The target was a MarR family transcriptional regulator from Clostridium: MKNKDTLEILNELMELSSFMKKLIIRPTETNSEINISRLQMQTLSVLYKFNSINMTNLAKQLMVTKQQATGIVNNLVKKGYVSRAVNPENRKEILLNNTESGEEMIKMVRSHMTDRLYKYFDILSPEDKIKVLEASKAINEVVKKIEPKPLT

The starting binder was a 125-residue nanobody: QVQLVESGGGLVQAGGSLRLSCAASGSIYKRLDMGWYRQAPGKQRELVAAIDSFDSTNYADSVKGRFTISRGNAKNTVYLQMNSLSVEDTAVYYCAADTRFTFFGIGPDVKFDYWGQGTQVTVSS

Predicted starting complex, target first:
Amino acid sequence: MKNKDTLEILNELMELSSFMKKLIIRPTETNSEINISRLQMQTLSVLYKFNSINMTNLAKQLMVTKQQATGIVNNLVKKGYVSRAVNPENRKEILLNNTESGEEMIKMVRSHMTDRLYKYFDILSPEDKIKVLEASKAINEVVKKIEPKPLT
Amino acid sequence: QVQLVESGGGLVQAGGSLRLSCAASGSIYKRLDMGWYRQAPGKQRELVAAIDSFDSTNYADSVKGRFTISRGNAKNTVYLQMNSLSVEDTAVYYCAADTRFTFFGIGPDVKFDYWGQGTQVTVSS
């Protein structure tokens, strides 16, 4: 038997997640100039943020298995967005980086998402924008207490 | 941990120019959100300019058009070019950095976790 408050939380979070997917994620994934998946976008974003990262740490950042991360990377290498290189300080380690085209792609993804977000949020009053911002910060602060474990 | 080292402060005549630099070290991140703050005697520290990991910039109204923040070839080095300086620009200038990744840019209540020791800028009339 589940707590009714917990079920209400799950319903609200699923609805918010669906809303963000409809407004931002799906239109970006289907843009003819972009044509990469959400996990591929996230991969390029992680590789943009970090100095060279290995497959194990990439999988942790994406919250996917190492096998899933390998498949994502293989596809991105084939598309020319990601490169592999041997770590010069540890020749058993393979490091992942965005190529120049990969960095251009993640910048294009960011630009497309930003343009869509402005369009939809322009209809909100200043008070509504503040409400959304404060609620989002509160959610993020609370969920930091939940430390999800990486998938194996 | 991130360590920040500012340089380039000093004494300059009103109307003159000065270029501050800040180098961040010890970061696992390729690109940090970084910014410059200043604090004049008896005043609260205020944001002057910020640059996010995608090189989008933000300026205080009081410096817009006169100051330019930029990122160097070493991506965790930033510069503040200060032109048309006046005595009101006299302050200690602090470099700041944040390790949280902001995909869509830095908001107005951005909070930086890492701070330099500051460099004095003095504008004489």

Numbering runs sequentially along each chain, not by an antibody scheme. All structures and outcomes here were predicted rather than measured, and may not reflect real binding.

The site had two main parts. Target Y48, K49, F50 and N51, where a helix runs into a loop, met the binder's CDR1. A helical stretch from target E103 to T114, including R110, mostly met CDR2 and CDR3. All three binder loops touched target Y48.

The first step was F54R in CDR2, where the phenylalanine lay against target Y48, K107 and R110. For the F54R variant, the predicted strength of binding shrank sharply, and the starting design remained the running best. No reliable pose emerged. Arginine probably sacrificed ring packing while bringing a positive charge toward two basic residues.

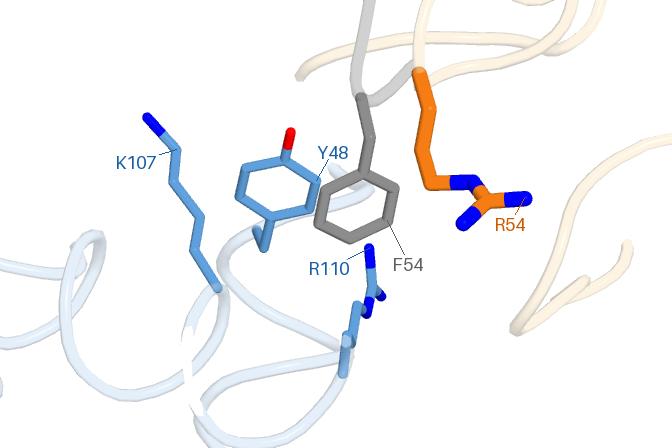
F54R beside target Y48, K107 and R110, with the old side chain in gray, the new one in orange and target residues in blue. Dashes in these pictures mark polar contacts in a single prediction; only those that persist from model to model count as bonds in the text.

The next step, F54E, replaced the same ring between target Y48, K107 and R110 with an acid. In this binder, F54E greatly reduced predicted binding and was dropped. Again the binder could not be placed with confidence. Since both charges fared badly, the position likely depended on nonpolar packing against the tyrosine and the stems of the basic side chains.

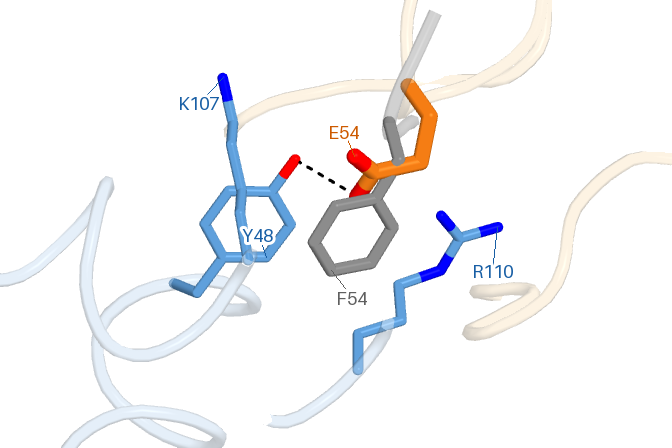
F54E with target Y48, K107 and R110.

Y29L changed a CDR1 tyrosine that rested on target K49 and F50. Relative to the running best, it was predicted to benefit binding, and it was carried forward. Leucine kept both contacts, while binder F104 lost its packing on target T114. A smaller hydrophobic side chain apparently sufficed, though the contacts did not explain the gain.

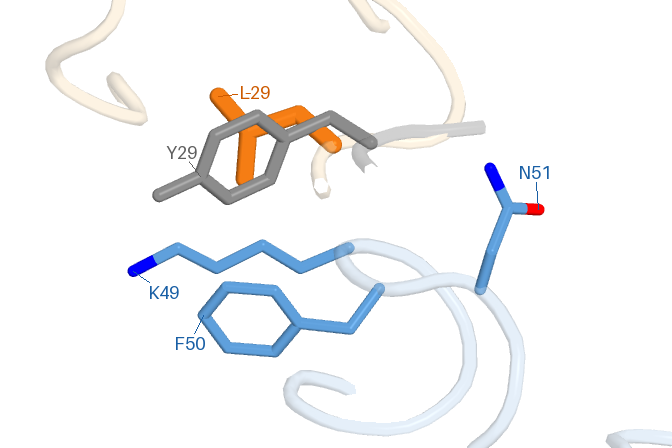
Y29L with target K49, F50 and N51.

In CDR3, F103D replaced a residue that packed against target I106 and R110 and hydrogen-bonded to R110 through its backbone. The computed verdict on binding was strongly unfavorable, and the change was discarded. There was no dependable pose. Any attraction to R110 presumably could not repay the loss of hydrophobic cover over I106.

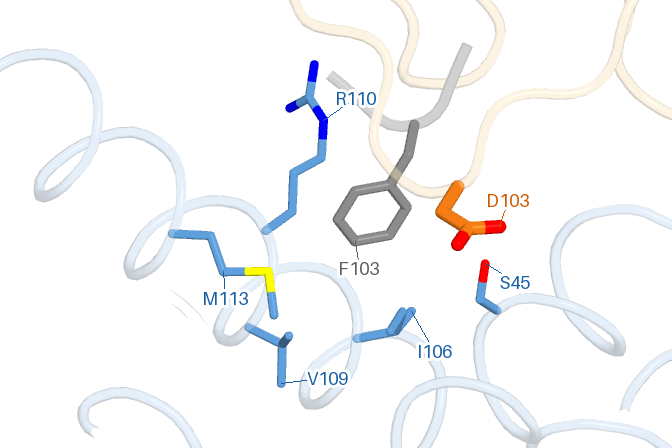
F103D laid onto the earlier design's pose, with target S45, I106, V109, R110 and M113.

I28T and D98L came together. Binder I28 lay on target F50 and shared a backbone hydrogen bond with target N51, whereas D98 in CDR3 had no stable contact. Here the pair raised predicted binding, and both joined the running best. T28 only grazed target K49, F50 and N51, and L98 made no lasting contact. The contacts did not account for the gain, and neither change could be credited alone.

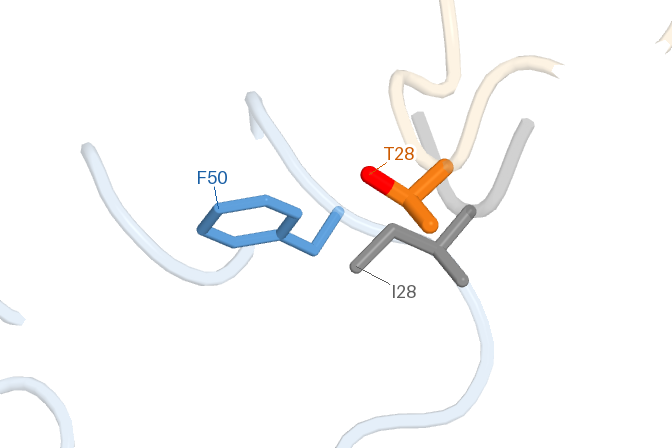
I28T beside target F50.

L29S and F54Y altered the leucine on target K49 and F50 and the ring on target Y48, K107 and R110. For this variant, the modelled strength of binding shrank greatly, and neither was kept. S29 traded its packing for a backbone hydrogen bond to target N51, and Y54 no longer reached K107. Binder D52 lost its salt bridge to target R110 and binder F101 left target Y48, although binder K30, F103 and F104 gained contacts. Either lost hydrophobic bulk at 29 or the added hydroxyl at 54 could have shifted the fit.

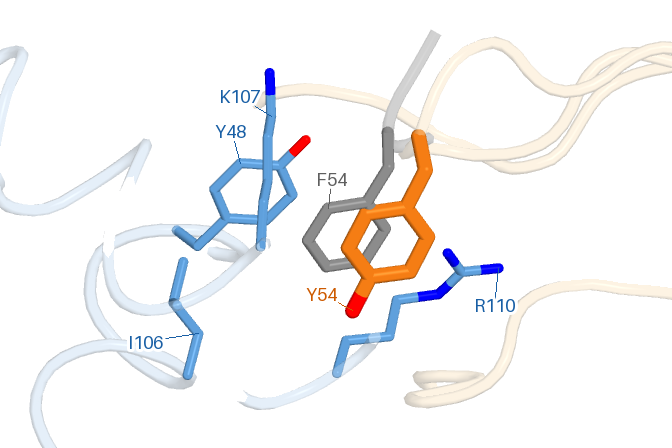
F54Y with target Y48, I106, K107 and R110.

The next step combined L29D, R31Y, S56R and G105K. Binder L29 sat on target K49 and F50, while S56 and G105 only brushed target R110. Binder R31 lay against target Y48, hydrogen-bonded to its backbone and formed a salt bridge with target E103. In this binder, the set severely reduced expected binding and was dropped. No credible pose was found. Losing the salt bridge and placing positive charges near R110 were both plausible causes.

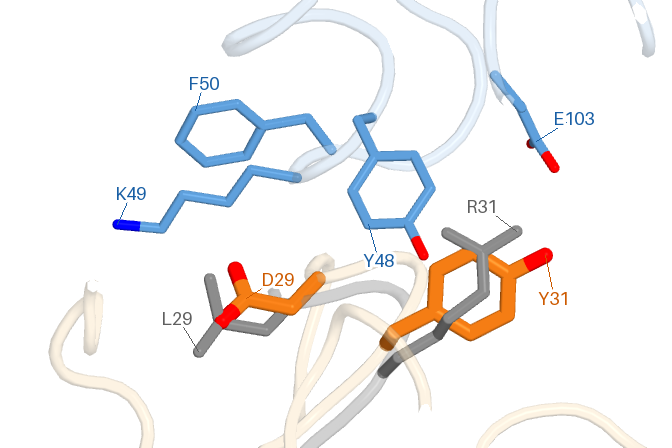
L29D and R31Y with target Y48, K49, F50 and E103.

R31H and F104E replaced the arginine that held target Y48 and E103 and a CDR3 ring on target M113 and L117. Relative to the running best, the pair was predicted to be highly detrimental to binding and was set aside. The pose was uncertain. Glutamate would suit that hydrophobic patch poorly, and histidine lacks arginine's reach and dependable charge, so both may have contributed.

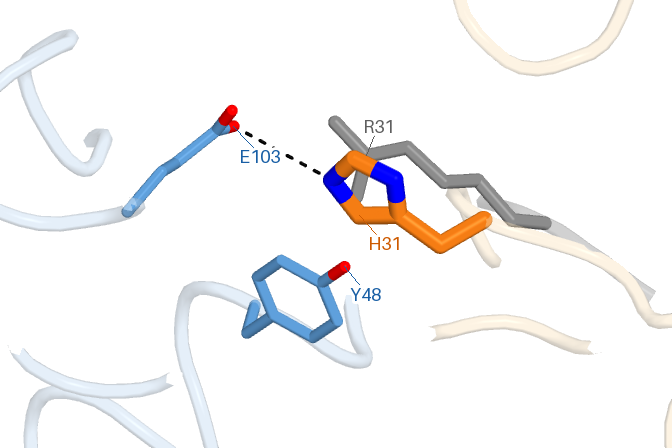
R31H with target Y48 and E103.

R31I, F54M, F101W and G105E spanned all three loops. Binder R31, F54 and F101 surrounded target Y48, with F101 also on target K49, and G105 skimmed target R110. The computed binding verdict was strongly unfavorable, and none was retained. No trustworthy pose resulted, perhaps because so much of the packing around Y48 changed at once.

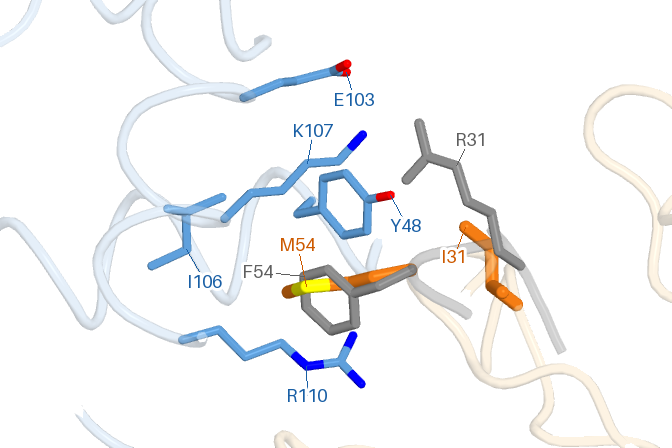
F54M and R31I with target Y48, E103, I106, K107 and R110.

F103I and G105Y changed the ring on target I106 and R110 and the glycine at the edge of R110. Here the pair lowered predicted binding steeply and was not kept. The binder found no convincing placement. A branched side chain may have filled the ring's space poorly, or the loop may have needed glycine's small size and flexibility.

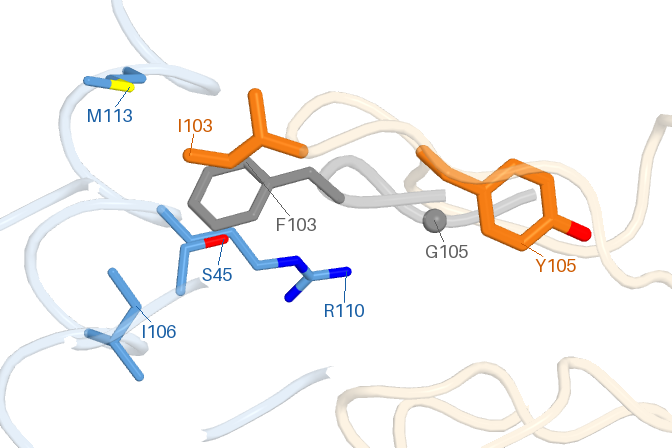
F103I and G105Y laid onto the earlier design's pose, with target S45, I106, R110 and M113.

K111E reversed the charge of a CDR3 residue with no regular target contact. For the K111E variant, the predicted strength of binding persisted at about the same level, and the running best stood. Glutamate also stayed clear of the target, which probably explained the tolerance.

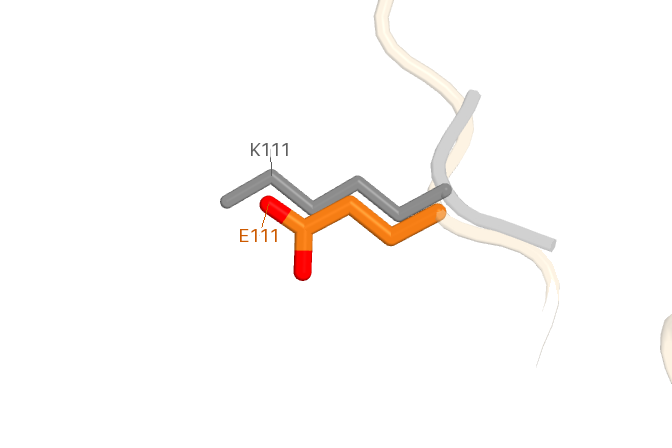
K111E, with no target residue close enough to be drawn.

R31W and S56E replaced the arginine on target Y48 and E103 and the serine bordering target R110. In this binder, they reduced modelled binding and were dropped. W31 still packed against Y48 but lacked arginine's hydrogen bond and salt bridge. E56 formed a salt bridge with R110, and binder K30 gained one with target E103 while losing a hydrogen bond to the backbone of target L47. The new charge pairs apparently did not make up for what was lost.

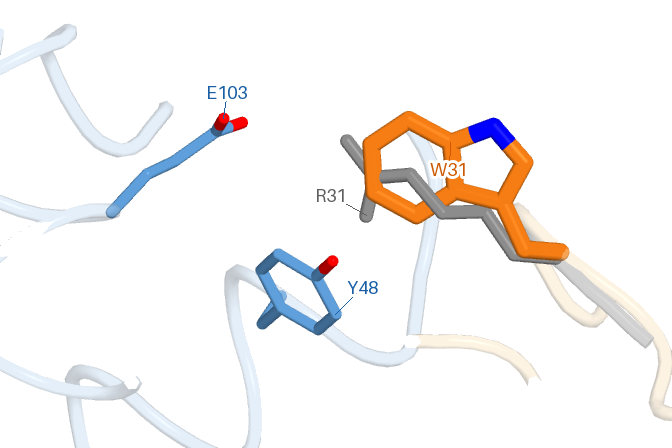
R31W with target Y48 and E103.

L29Y and F101H restored tyrosine at the position on target K49 and F50 and replaced the ring on target Y48 and K49. Relative to the running best, the pair was predicted to be detrimental to binding and was not adopted. Y29 kept the packing and added a backbone hydrogen bond to target N51, while H101 held K49 but lost Y48. Leucine had already outperformed tyrosine at 29, so the decline could not be assigned to histidine alone.

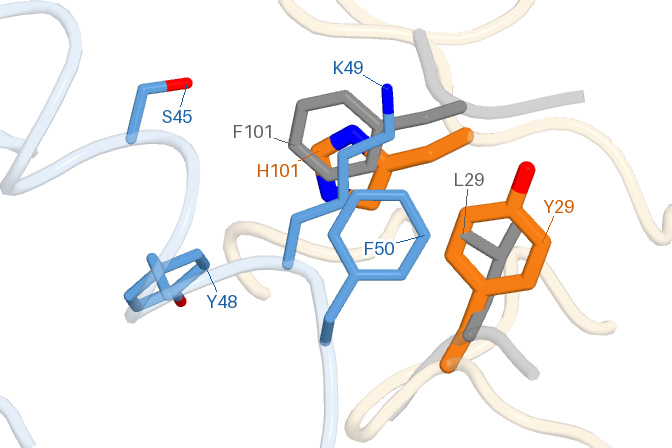
L29Y and F101H with target S45, Y48, K49 and F50.

R31L changed only the arginine that engaged target Y48 and E103. The computed verdict on binding was unfavorable, and arginine stayed. Leucine made just glancing contact with target Y48 and K49. This isolated change suggested that the position needed arginine's length and polar tip, which a short hydrophobic side chain could not supply.

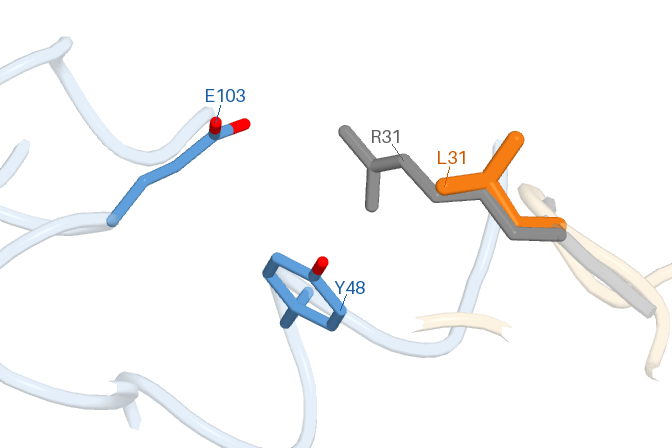
R31L with target Y48 and E103.

Another step joined R31H, S56Q, F103W and G105Q. Binder R31 held target Y48 and E103, binder F103 covered target I106 and R110, and the other two lightly touched R110. Here the set lowered expected binding by a wide margin and was discarded. H31 kept the Y48 contacts without the salt bridge. W103 kept its backbone bond to R110 but packed against target S45 instead, Q56 made no steady contact, and Q105 still only grazed R110. Gains elsewhere, including a salt bridge from binder D55 to target K107, seemingly could not offset the losses at E103 and I106.

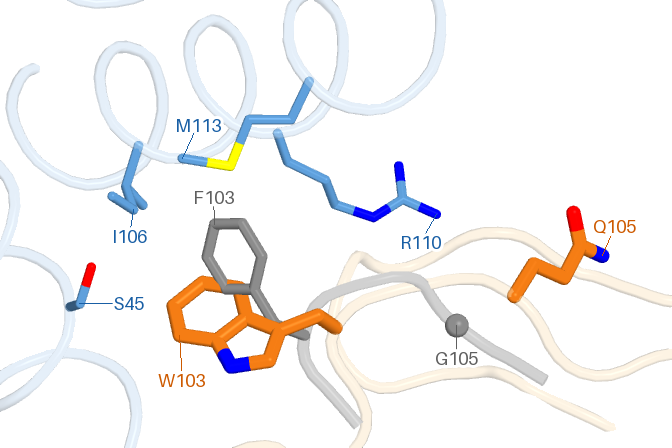
F103W and G105Q with target S45, I106, R110 and M113.

L29E, F101T, F103L and F104L altered the leucine on target K49 and F50 and the CDR3 rings spread over target Y48, K49, I106, R110, M113 and L117. For this variant, the predicted strength of binding shrank drastically, and the running best was unchanged. E29 kept its packing, but T101 lost steady contact. L103 moved to target S45 and K49, and L104 to target T114, both with backbone bonds to R110. The smaller side chains probably left the target's hydrophobic surface poorly covered, although no change was isolated.

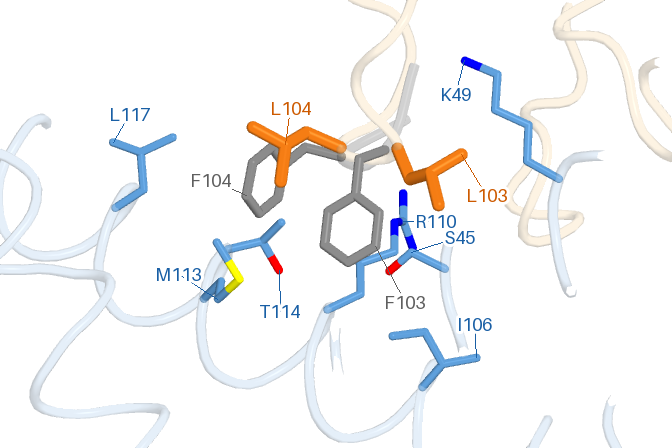
F103L and F104L with target S45, K49, I106, R110, M113, T114 and L117.

L32P and D33A in CDR1 came with S56G in CDR2 and T99S in CDR3. Binder S56 faintly touched target R110, and the others had no consistent contact. In this binder, the set boosted predicted binding and was carried forward. None of the new residues engaged the target steadily, so the contacts offered no explanation, though an effect on loop shape was possible.

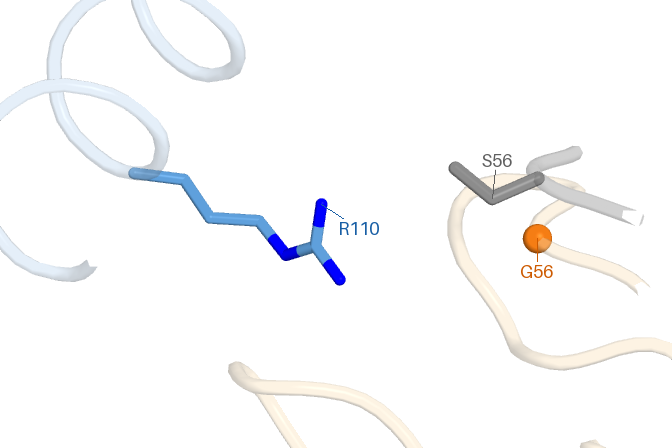
S56G beside target R110.

The best design overall carried I28T, Y29L, L32P, D33A, S56G, D98L and T99S. It was predicted to bind far better than the start, with a confidently modelled interface, and its sequence was: QVQLVESGGGLVQAGGSLRLSCAASGSTLKRPAMGWYRQAPGKQRELVAAIDSFDGTNYADSVKGRFTISRGNAKNTVYLQMNSLSVEDTAVYYCAALSRFTFFGIGPDVKFDYWGQGTQVTVSS

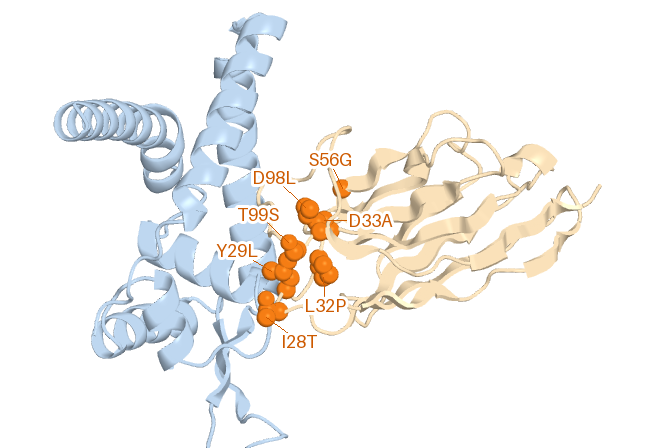
The whole final complex, with the target in pale blue, the binder in pale orange and side chains that differ from the start as orange spheres.

The predictions favored a binder that kept phenylalanine at 54, 101, 103 and 104. F54 lay on target Y48, K107 and R110, F101 on target Y48 and K49, F103 on target I106 and R110, and F104 on target M113, T114 and L117. The evidence was most direct at 54 and 103, since the other two were changed only in combinations. Arginine was favored at 31 to link target Y48 and E103, and leucine at 29 to cover target K49 and F50. The best design also had a salt bridge from binder D52 to target R110, and backbone hydrogen bonds from binder T28, K30 and S53 to target N51, K49 and Y48, respectively.

The predictions disfavored either charge at binder position 54 and an acid at 103, even though basic target residues lay alongside, and every variant that replaced R31 or one of those phenylalanines fared worse. They favored leaving that core intact and varying its rim and the loop residues behind it.